# Designing a minibinder against arsenate reductase

The binder covers a patch of bacterial arsenate reductase where loops meet helices, a surface of charged and polar side chains, exposed backbone and a few nonpolar groups.

Target sequence: MKTIYGIKNCDSVKKARKLLEEHQVEYQFHDFRVDGITKILVANWLKSVPHTLLLNKRSTTWKQLDGSIQSIVDAGASNQDIIDLFIAHPTLIKRPVLVNENNEITVGFREQDYLAHCK

Starting 68-residue binder: SVFYLARQAANFSPEEKRELRELMRPEFEREMREGDYTDDEKAFLRREYEARKGDAEALAAFMLKFFG

Folding the sequences together gives this model.
């Protein structure tokens, strides 16, 4: 079963779900604000993708963080530091995160390529 | 680009500041349309924009911080 992780009211998540539904692709949706987010979940993603790929520096959450926190993260945060940051601020996670049945992970949404990641 | 001009806002005359504010509105609306934001983020960004739309330097700083 494919899983889309994100926040329901995020534009990219809405677009990704609409695209899959229009093409009759079966998936589960995991909303961070409803279903929660755990350290184990994020740690499993980090086995496949670097945390720099998951961090959404365009989010208002990142832009409002103290500049000293931003500098520490940019200088080389550990995976544990990033996990803690994502648990405290889930909107820092790029959306959507797609996990396929074979555990391949796709981060973000690009309409022209997204369906290829569902096969 | 509007962001290049936004970086120069402190050096602009009152007329140039007025023109810069007019140029920033279409760019702001593009970010709201095309950016990857939650509904809560869009509401926040609109409040912050509207609070500053009469002050070219404050508006330029806002635009650079969130979209630049």
């Amino acid at each position: 079963m494919k899983t889309i992780y994100g926040i329901k009211n995020c534009d990219s998540v809405k677009k990704a779900r609409k695209l899959l539904e229009e093409h009759q692709v079966e998936y589960q949706f995991h909303d961070f604000r409803v279903d929660g987010i755990t350290k184990i979940l994020v740690a499993n993603w980090l086995k496949s993708v670097p945390h720099t790929l998951l961090l959404n520096k365009r989010s208002t959450t990142w832009k409002q963080l103290d500049g000293s926190i931003q500098s520490i993260v940019d200088a080389g945060a550990s995976n544990q530091d990033i996990i803690d940051l994502f648990i405290a601020h889930p909107t820092l996670i790029k959306r959507p995160v797609l996990v396929n049945e074979n555990n391949e992970i796709t981060v973000g949404f690009r309409e022209q390529d997204y369906l290829a990641h569902c096969k | 680009s509007v962001f290049y001009l936004a970086r120069q806002a402190a050096n602009f005359s009152p007329e140039e500041k007025r023109e810069l504010r007019e140029l920033m509105r279409p760019e702001f609306e593009r970010e709201m349309r095309e950016g990857d934001y939650t509904d809560d983020e869009k509401a926040f960004l609109r409040r912050e924009y509207e609070a500053r739309k009469g002050d070219a330097e404050a508006l330029a700083a806002f635009m650079l911080k969130f979209f630049g």

Every structure and binding outcome here is computed, not measured. Each candidate alters the best binder so far, called the incumbent. Residues belong to the binder unless marked as the target's.

## p.Asp36Tyr + p.Tyr37Asn + p.Asp39Asn

Does this candidate bind more poorly than the starting design?

Prediction: Yes, far more poorly. Originally, loop residues Asp36 and Tyr37 hydrogen-bond to target Ser12 and Asp11 respectively, while Asp39 in helix 3 forms a salt bridge with target Lys14. The candidate cannot be placed reliably, and no single substitution can be blamed.

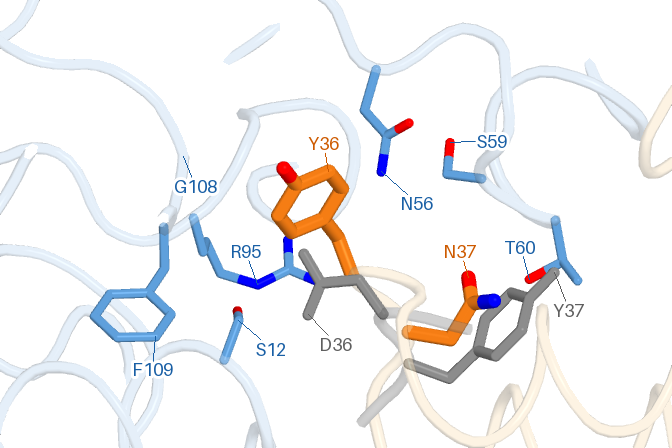
Substitutions p.Asp36Tyr + p.Tyr37Asn, with old side chains gray, new ones orange, and target residues including Ser12, Thr60 and Arg95 blue. Each close-up shows one of several predicted models, with close polar atoms joined by dashes; the description keeps to bonds found in a majority of the models.

## p.Asp36Met + p.Asp39Lys + p.Phe66Tyr

Is binding preserved, improved or reduced?

Prediction: Greatly reduced. Both aspartates go, and a hydroxyl is added where Phe66 in helix 4 rests against target Thr60, Lys63 and Gln64. Lys39 might repel target Lys14, but no dependable pose supports that guess.

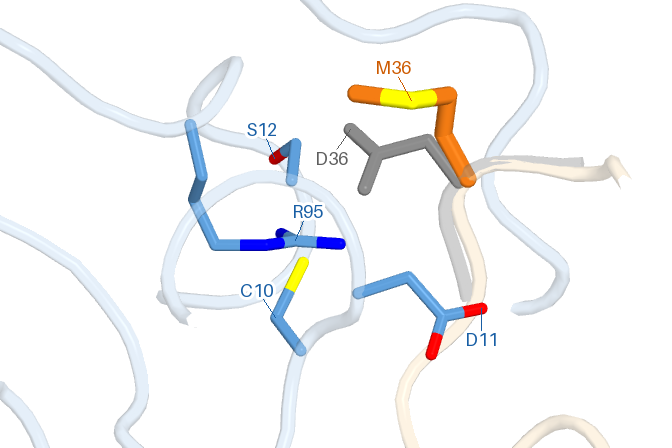
Substitution p.Asp36Met, overlaid on the earlier pose, with target Cys10, Asp11, Ser12 and Arg95.

## p.Lys42Ala

How does affinity change?

Prediction: It rises, making this candidate the incumbent. Alanine removes a salt bridge from helix 3 to target Asp11. Meanwhile, Asp36 gains hydrogen bonds to target Asp11 and Arg95, and Asp39 rearranges against target Asn9, losing target Lys14. This resettling may outweigh the lost charge pairs.

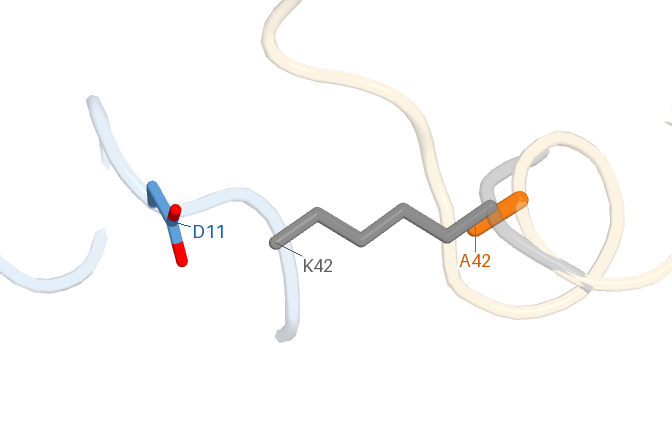
Substitution p.Lys42Ala with target Asp11.

## p.Thr38Asn

In which direction does this substitution push binding?

Prediction: Sharply downward. Loop residue Thr38 lies against target Ile7 and Arg33, whereas the asparagine version finds no convincing pose. Its more polar amide probably suits the target's isoleucine less well than threonine's methyl group does.

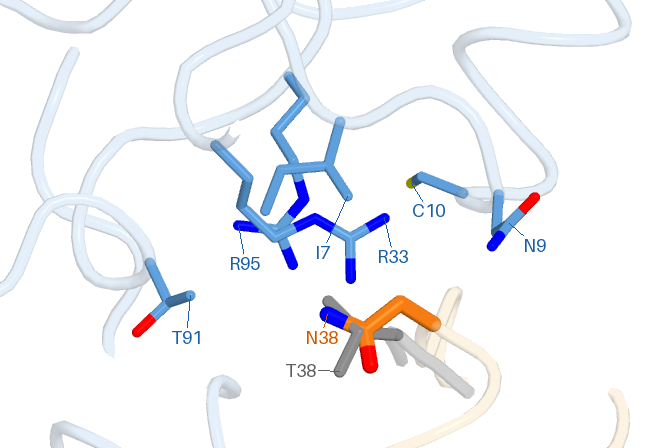
Substitution p.Thr38Asn with target residues including Ile7, Cys10 and Arg33.

## p.Tyr37Trp + p.Thr38Leu + p.Ala42Lys

Are these substitutions tolerated without loss of affinity?

Prediction: Yes, affinity even improves, and all three carry forward. Where Tyr37 leaned on target Thr60, Trp37 hydrogen-bonds through its backbone to target Asp11. Leu38 keeps target Ile7 and exchanges target Arg33 for target Cys10, Thr91 and Arg95. Lys42 restores the bridge to target Asp11. Leucine's broader nonpolar packing plausibly helps, although its contribution is not isolated.

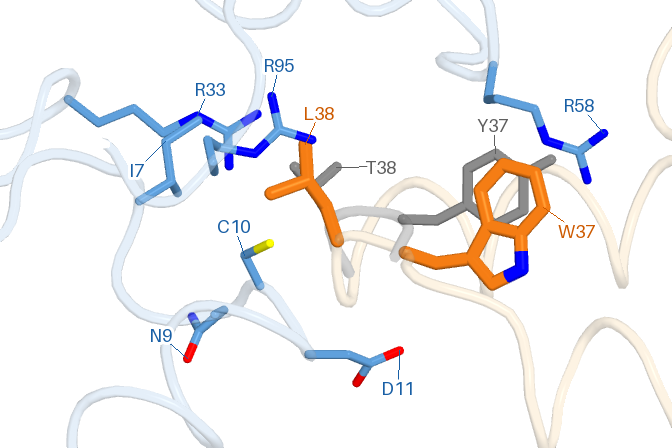
Substitutions p.Tyr37Trp + p.Thr38Leu with target residues including Ile7, Cys10, Asp11 and Arg95.

## p.Asp36Thr + p.Lys65Arg

Is this candidate better than, worse than or the same as the incumbent?

Prediction: Much worse. Thr36 still touches target Ser12 but loses aspartate's hydrogen bonds to it. In helix 4, Arg65 hydrogen-bonds to the backbone of target Lys63, which Lys65 only grazed. The loss at target Ser12 seems the likelier cause.

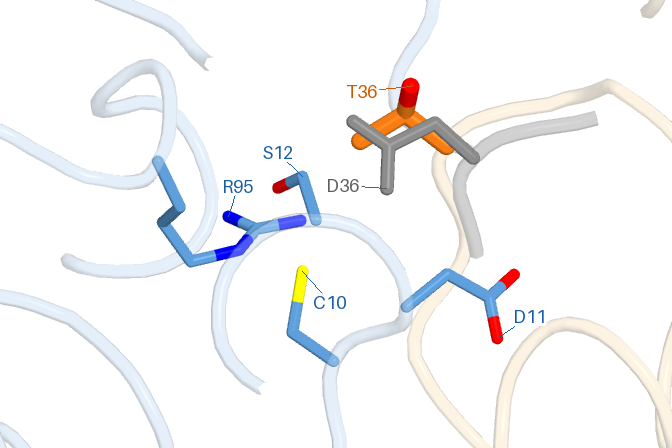
Substitution p.Asp36Thr with target Cys10, Asp11, Ser12 and Arg95.

## p.Glu29Leu

Is it true that this candidate binds more weakly than the incumbent?

Prediction: Yes, it does. Neither side chain at this helix 2 position holds a target contact. However, Phe44 loses its packing against target Gln64, and Leu45 against target Thr60, suggesting an indirect disturbance of helix 3.

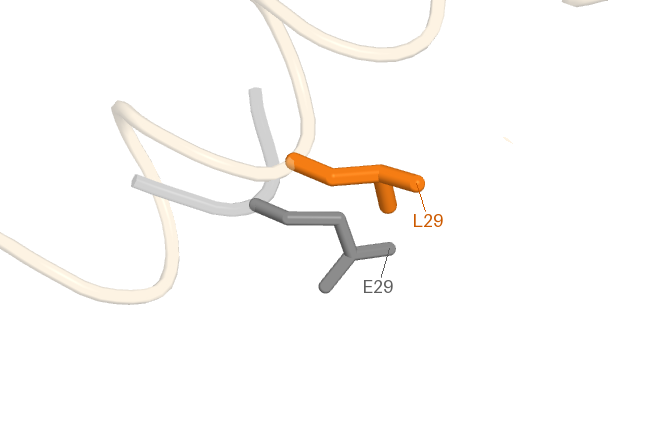
Substitution p.Glu29Leu, with no target residue close enough to draw.

## p.Pro26Arg

Does this substitution preserve, improve or reduce binding?

Prediction: It reduces binding. Neither proline nor arginine steadily engages the target from this spot in helix 2, so the contacts leave the decline unexplained.

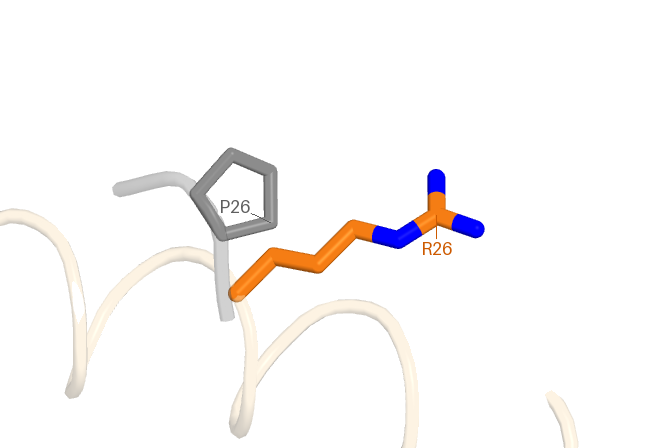
Substitution p.Pro26Arg, with no target residue nearby.

## p.Asp36Phe + p.Glu41Phe + p.Lys42Pro

What happens to affinity?

Prediction: It falls steeply. The candidate discards side chains that hydrogen-bond to target Ser12 and Thr60 and pair with target Asp11, and its placement is uncertain. Phenylalanine cannot replace those bonds, and proline may also distort helix 3.

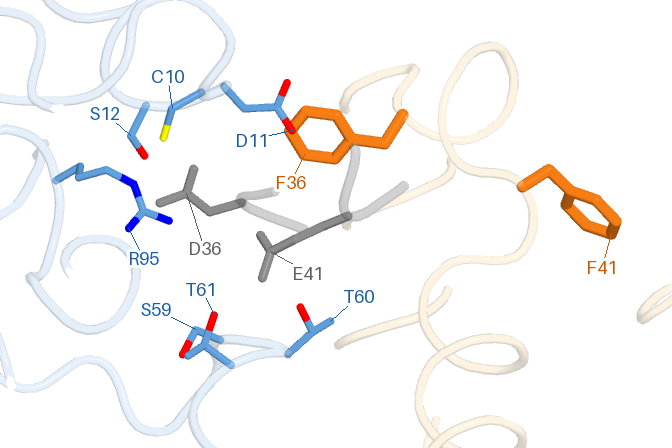
Substitutions p.Asp36Phe + p.Glu41Phe, overlaid on the earlier pose, with target residues including Ser12 and Thr60.

## p.Leu38Asn + p.Glu41His

Which way does binding move?

Prediction: Far downward. The incumbent's Leu38 nestles against target Ile7 and Cys10, and Glu41 hydrogen-bonds to target Thr60. No trustworthy pose emerges afterward; losing either the nonpolar packing or the carboxylate could be responsible.

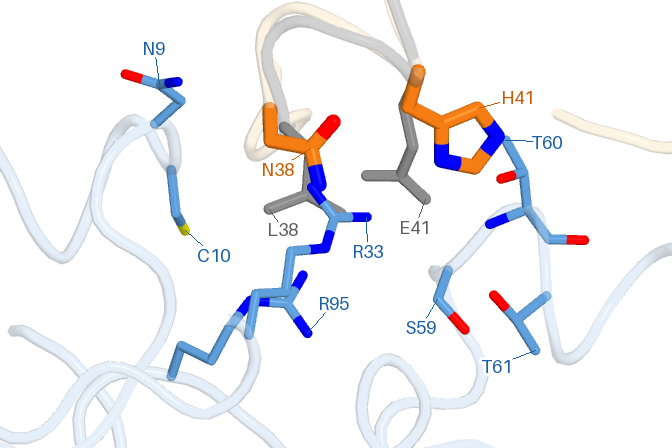
Substitutions p.Leu38Asn + p.Glu41His, overlaid on the earlier pose, with target residues including Cys10, Thr60 and Arg95.

## p.Glu31Gln

Can the binder take this substitution without losing affinity?

Prediction: Yes, affinity is about unchanged, and the incumbent stays. Neutral glutamine gives up a salt bridge from helix 2 to target Arg58, so that pair apparently contributes little.

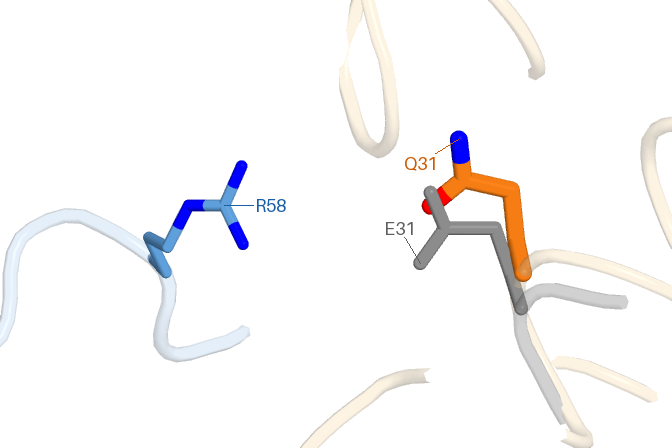
Substitution p.Glu31Gln with target Arg58.

## p.Trp37Asn + p.Asp39Trp

Is binding better, worse or the same?

Prediction: Far worse. In the incumbent, Trp37's backbone bonds to target Asp11, while Asp39 engages target Asn9 and Lys14. Bulky, uncharged tryptophan may fit badly at position 39, but the pose is unresolved and either substitution could matter.

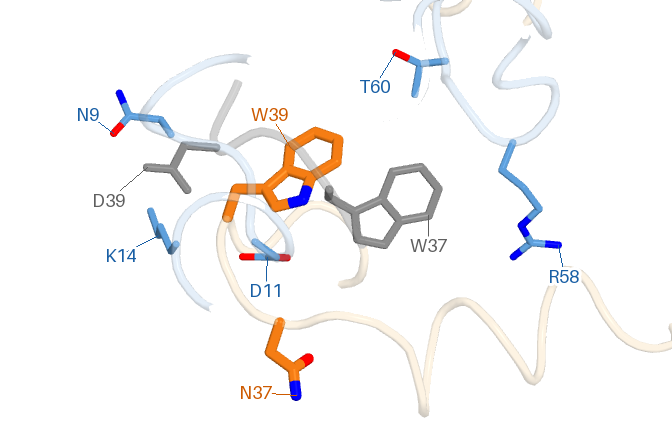
Substitutions p.Trp37Asn + p.Asp39Trp, overlaid on the earlier pose, with target residues including Asn9, Asp11 and Lys14.

## p.Asp39Glu

Would you expect poorer binding than the incumbent's?

Prediction: Yes, much poorer. Glutamate keeps the charge yet loses aspartate's contacts with target Asn9 and Lys14. Trp37 also loses its bonds to target Asp11, and new contacts elsewhere do not compensate. One extra methylene appears enough to unsettle this segment.

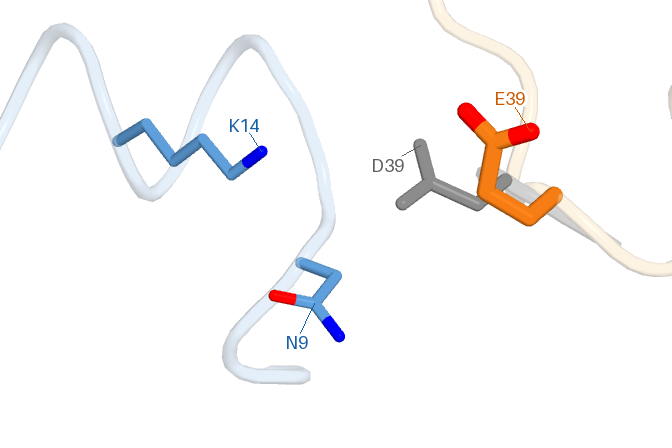
Substitution p.Asp39Glu with target Asn9 and Lys14.

## p.Leu38Met + p.Phe66Ile

Is binding maintained, strengthened or weakened?

Prediction: Severely weakened. Leu38 packs around target Ile7 and Cys10, and Phe66 around target Thr60, but their replacements yield no reliable pose. Both are still nonpolar, so shape probably matters at one or both positions.

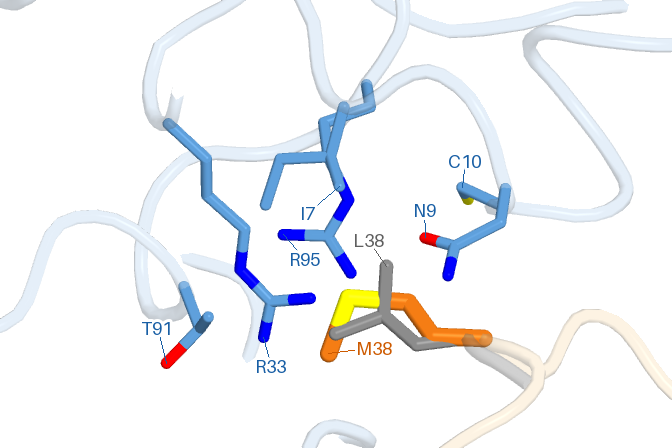
Substitution p.Leu38Met with target residues including Ile7, Cys10, Thr91 and Arg95.

## p.Leu5Arg + p.Asp40Glu

How does affinity respond?

Prediction: It rises, and both substitutions join the incumbent. Position 5 in helix 1 has no lasting target contact before or after. Glu40 in helix 3 retains aspartate's salt bridge with target Arg33, while Glu31 loses its bridge to target Arg58. Glutamate's longer reach may help, but the contacts do not establish why the pair wins.

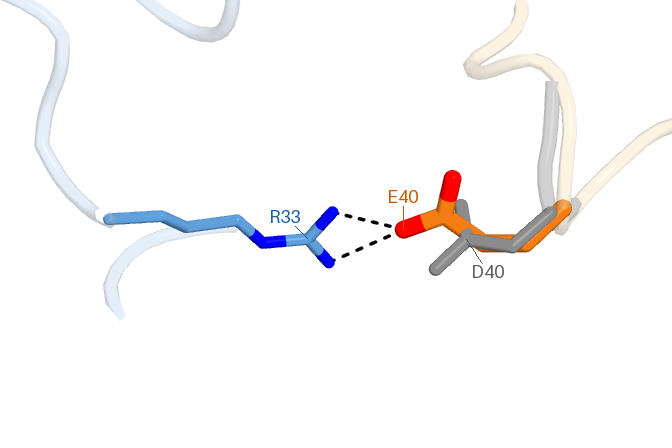
Substitution p.Asp40Glu with target Arg33.

## p.Ser13Asn + p.Arg52Lys

Where do these substitutions push binding?

Prediction: Essentially nowhere, so neither is kept. Position 13 in a loop and position 52 in helix 3 lack persistent target contacts both before and after these conservative changes.

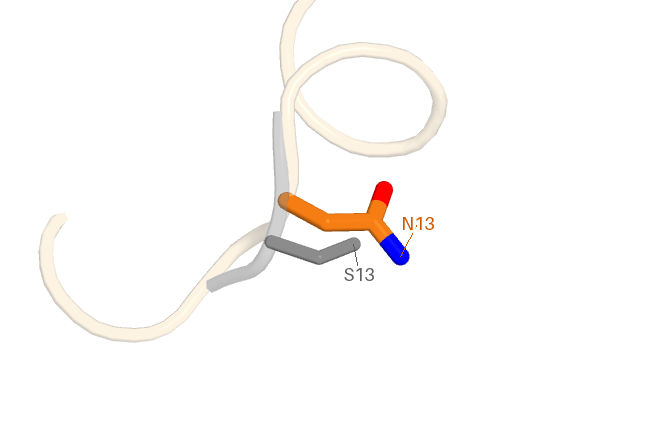
Substitution p.Ser13Asn, with no target residue in range.

## p.Asp36Trp + p.Leu38Ile

Does affinity survive these substitutions intact?

Prediction: No, it drops heavily. Trp36 lies against target Ser12 and Phe109 but lacks aspartate's hydrogen bonds. Ile38 keeps target Ile7 and Cys10 and adds target Asn9, yet loses target Thr91 and Arg95. The new packing seemingly cannot repay those losses.

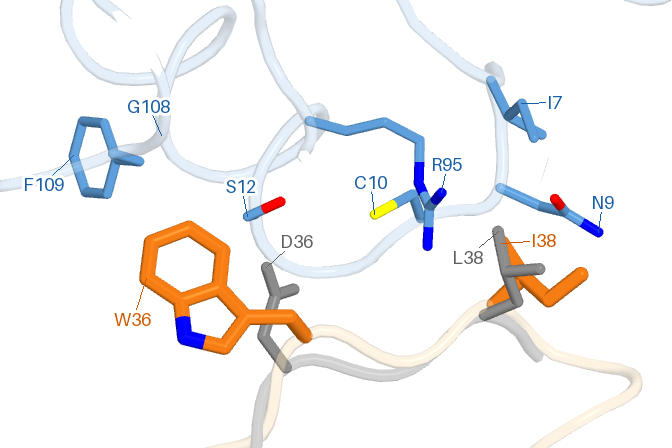
Substitutions p.Asp36Trp + p.Leu38Ile with target residues including Ile7, Cys10, Ser12 and Phe109.

## p.Glu40Met + p.Phe66His

Does this candidate beat, trail or match the incumbent?

Prediction: It trails badly. Methionine cannot form Glu40's salt bridge with target Arg33, and histidine is smaller and more polar than the ring that covered target Thr60, Lys63 and Gln64. Either could hurt; no clear pose distinguishes them.

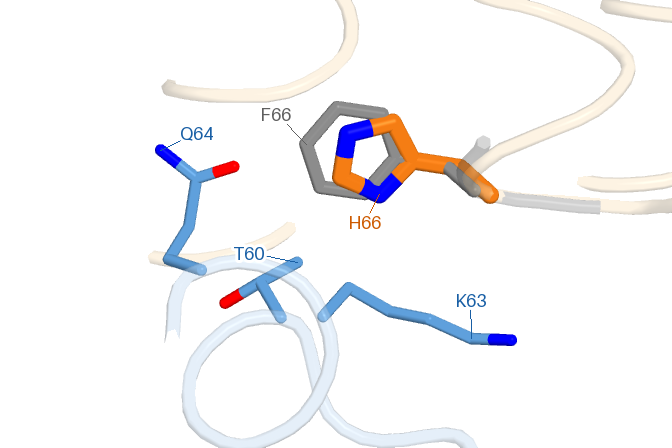
Substitution p.Phe66His with target Thr60, Lys63 and Gln64.

## What this target wants from a binder

The best design carries p.Leu5Arg + p.Tyr37Trp + p.Thr38Leu + p.Asp40Glu and is predicted to bind far better than the start, with a confidently modelled interface.

Final sequence: SVFYRARQAANFSPEEKRELRELMRPEFEREMREGDWLDEEKAFLRREYEARKGDAEALAAFMLKFFG

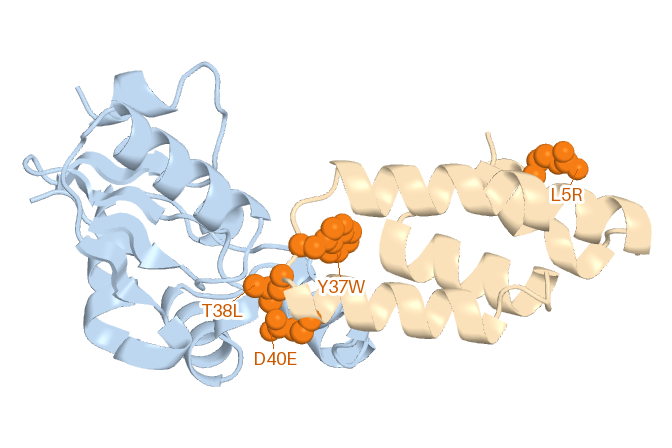
The final complex, with the target pale blue, the binder pale orange and side chains that differ from the start as orange spheres.

The predictions favor an interface carried by the loop entering helix 3 and that helix's first turns. Asp36 hydrogen-bonds to target Ser12, Trp37 offers its backbone to target Asp11, and nonpolar Leu38 fits among target Ile7, Cys10, Thr91 and Arg95. Acids follow: short Asp39 for target Asn9 and Lys14, Glu40 for target Arg33, and Glu41 for target Thr60. Lys42 pairs with target Asp11, although an earlier design improves without it. Hydrophobic Phe44, Leu45 and Phe66 cover the area around target Thr60.

Single substitutions argue against asparagine at 38, the longer acid at 39 and, away from the interface, arginine at 26 or leucine at 29. Replacing Asp36, Glu41 or Phe66 always accompanies a large predicted loss, though only ever alongside other changes, so the predictions favor keeping them without proving each essential.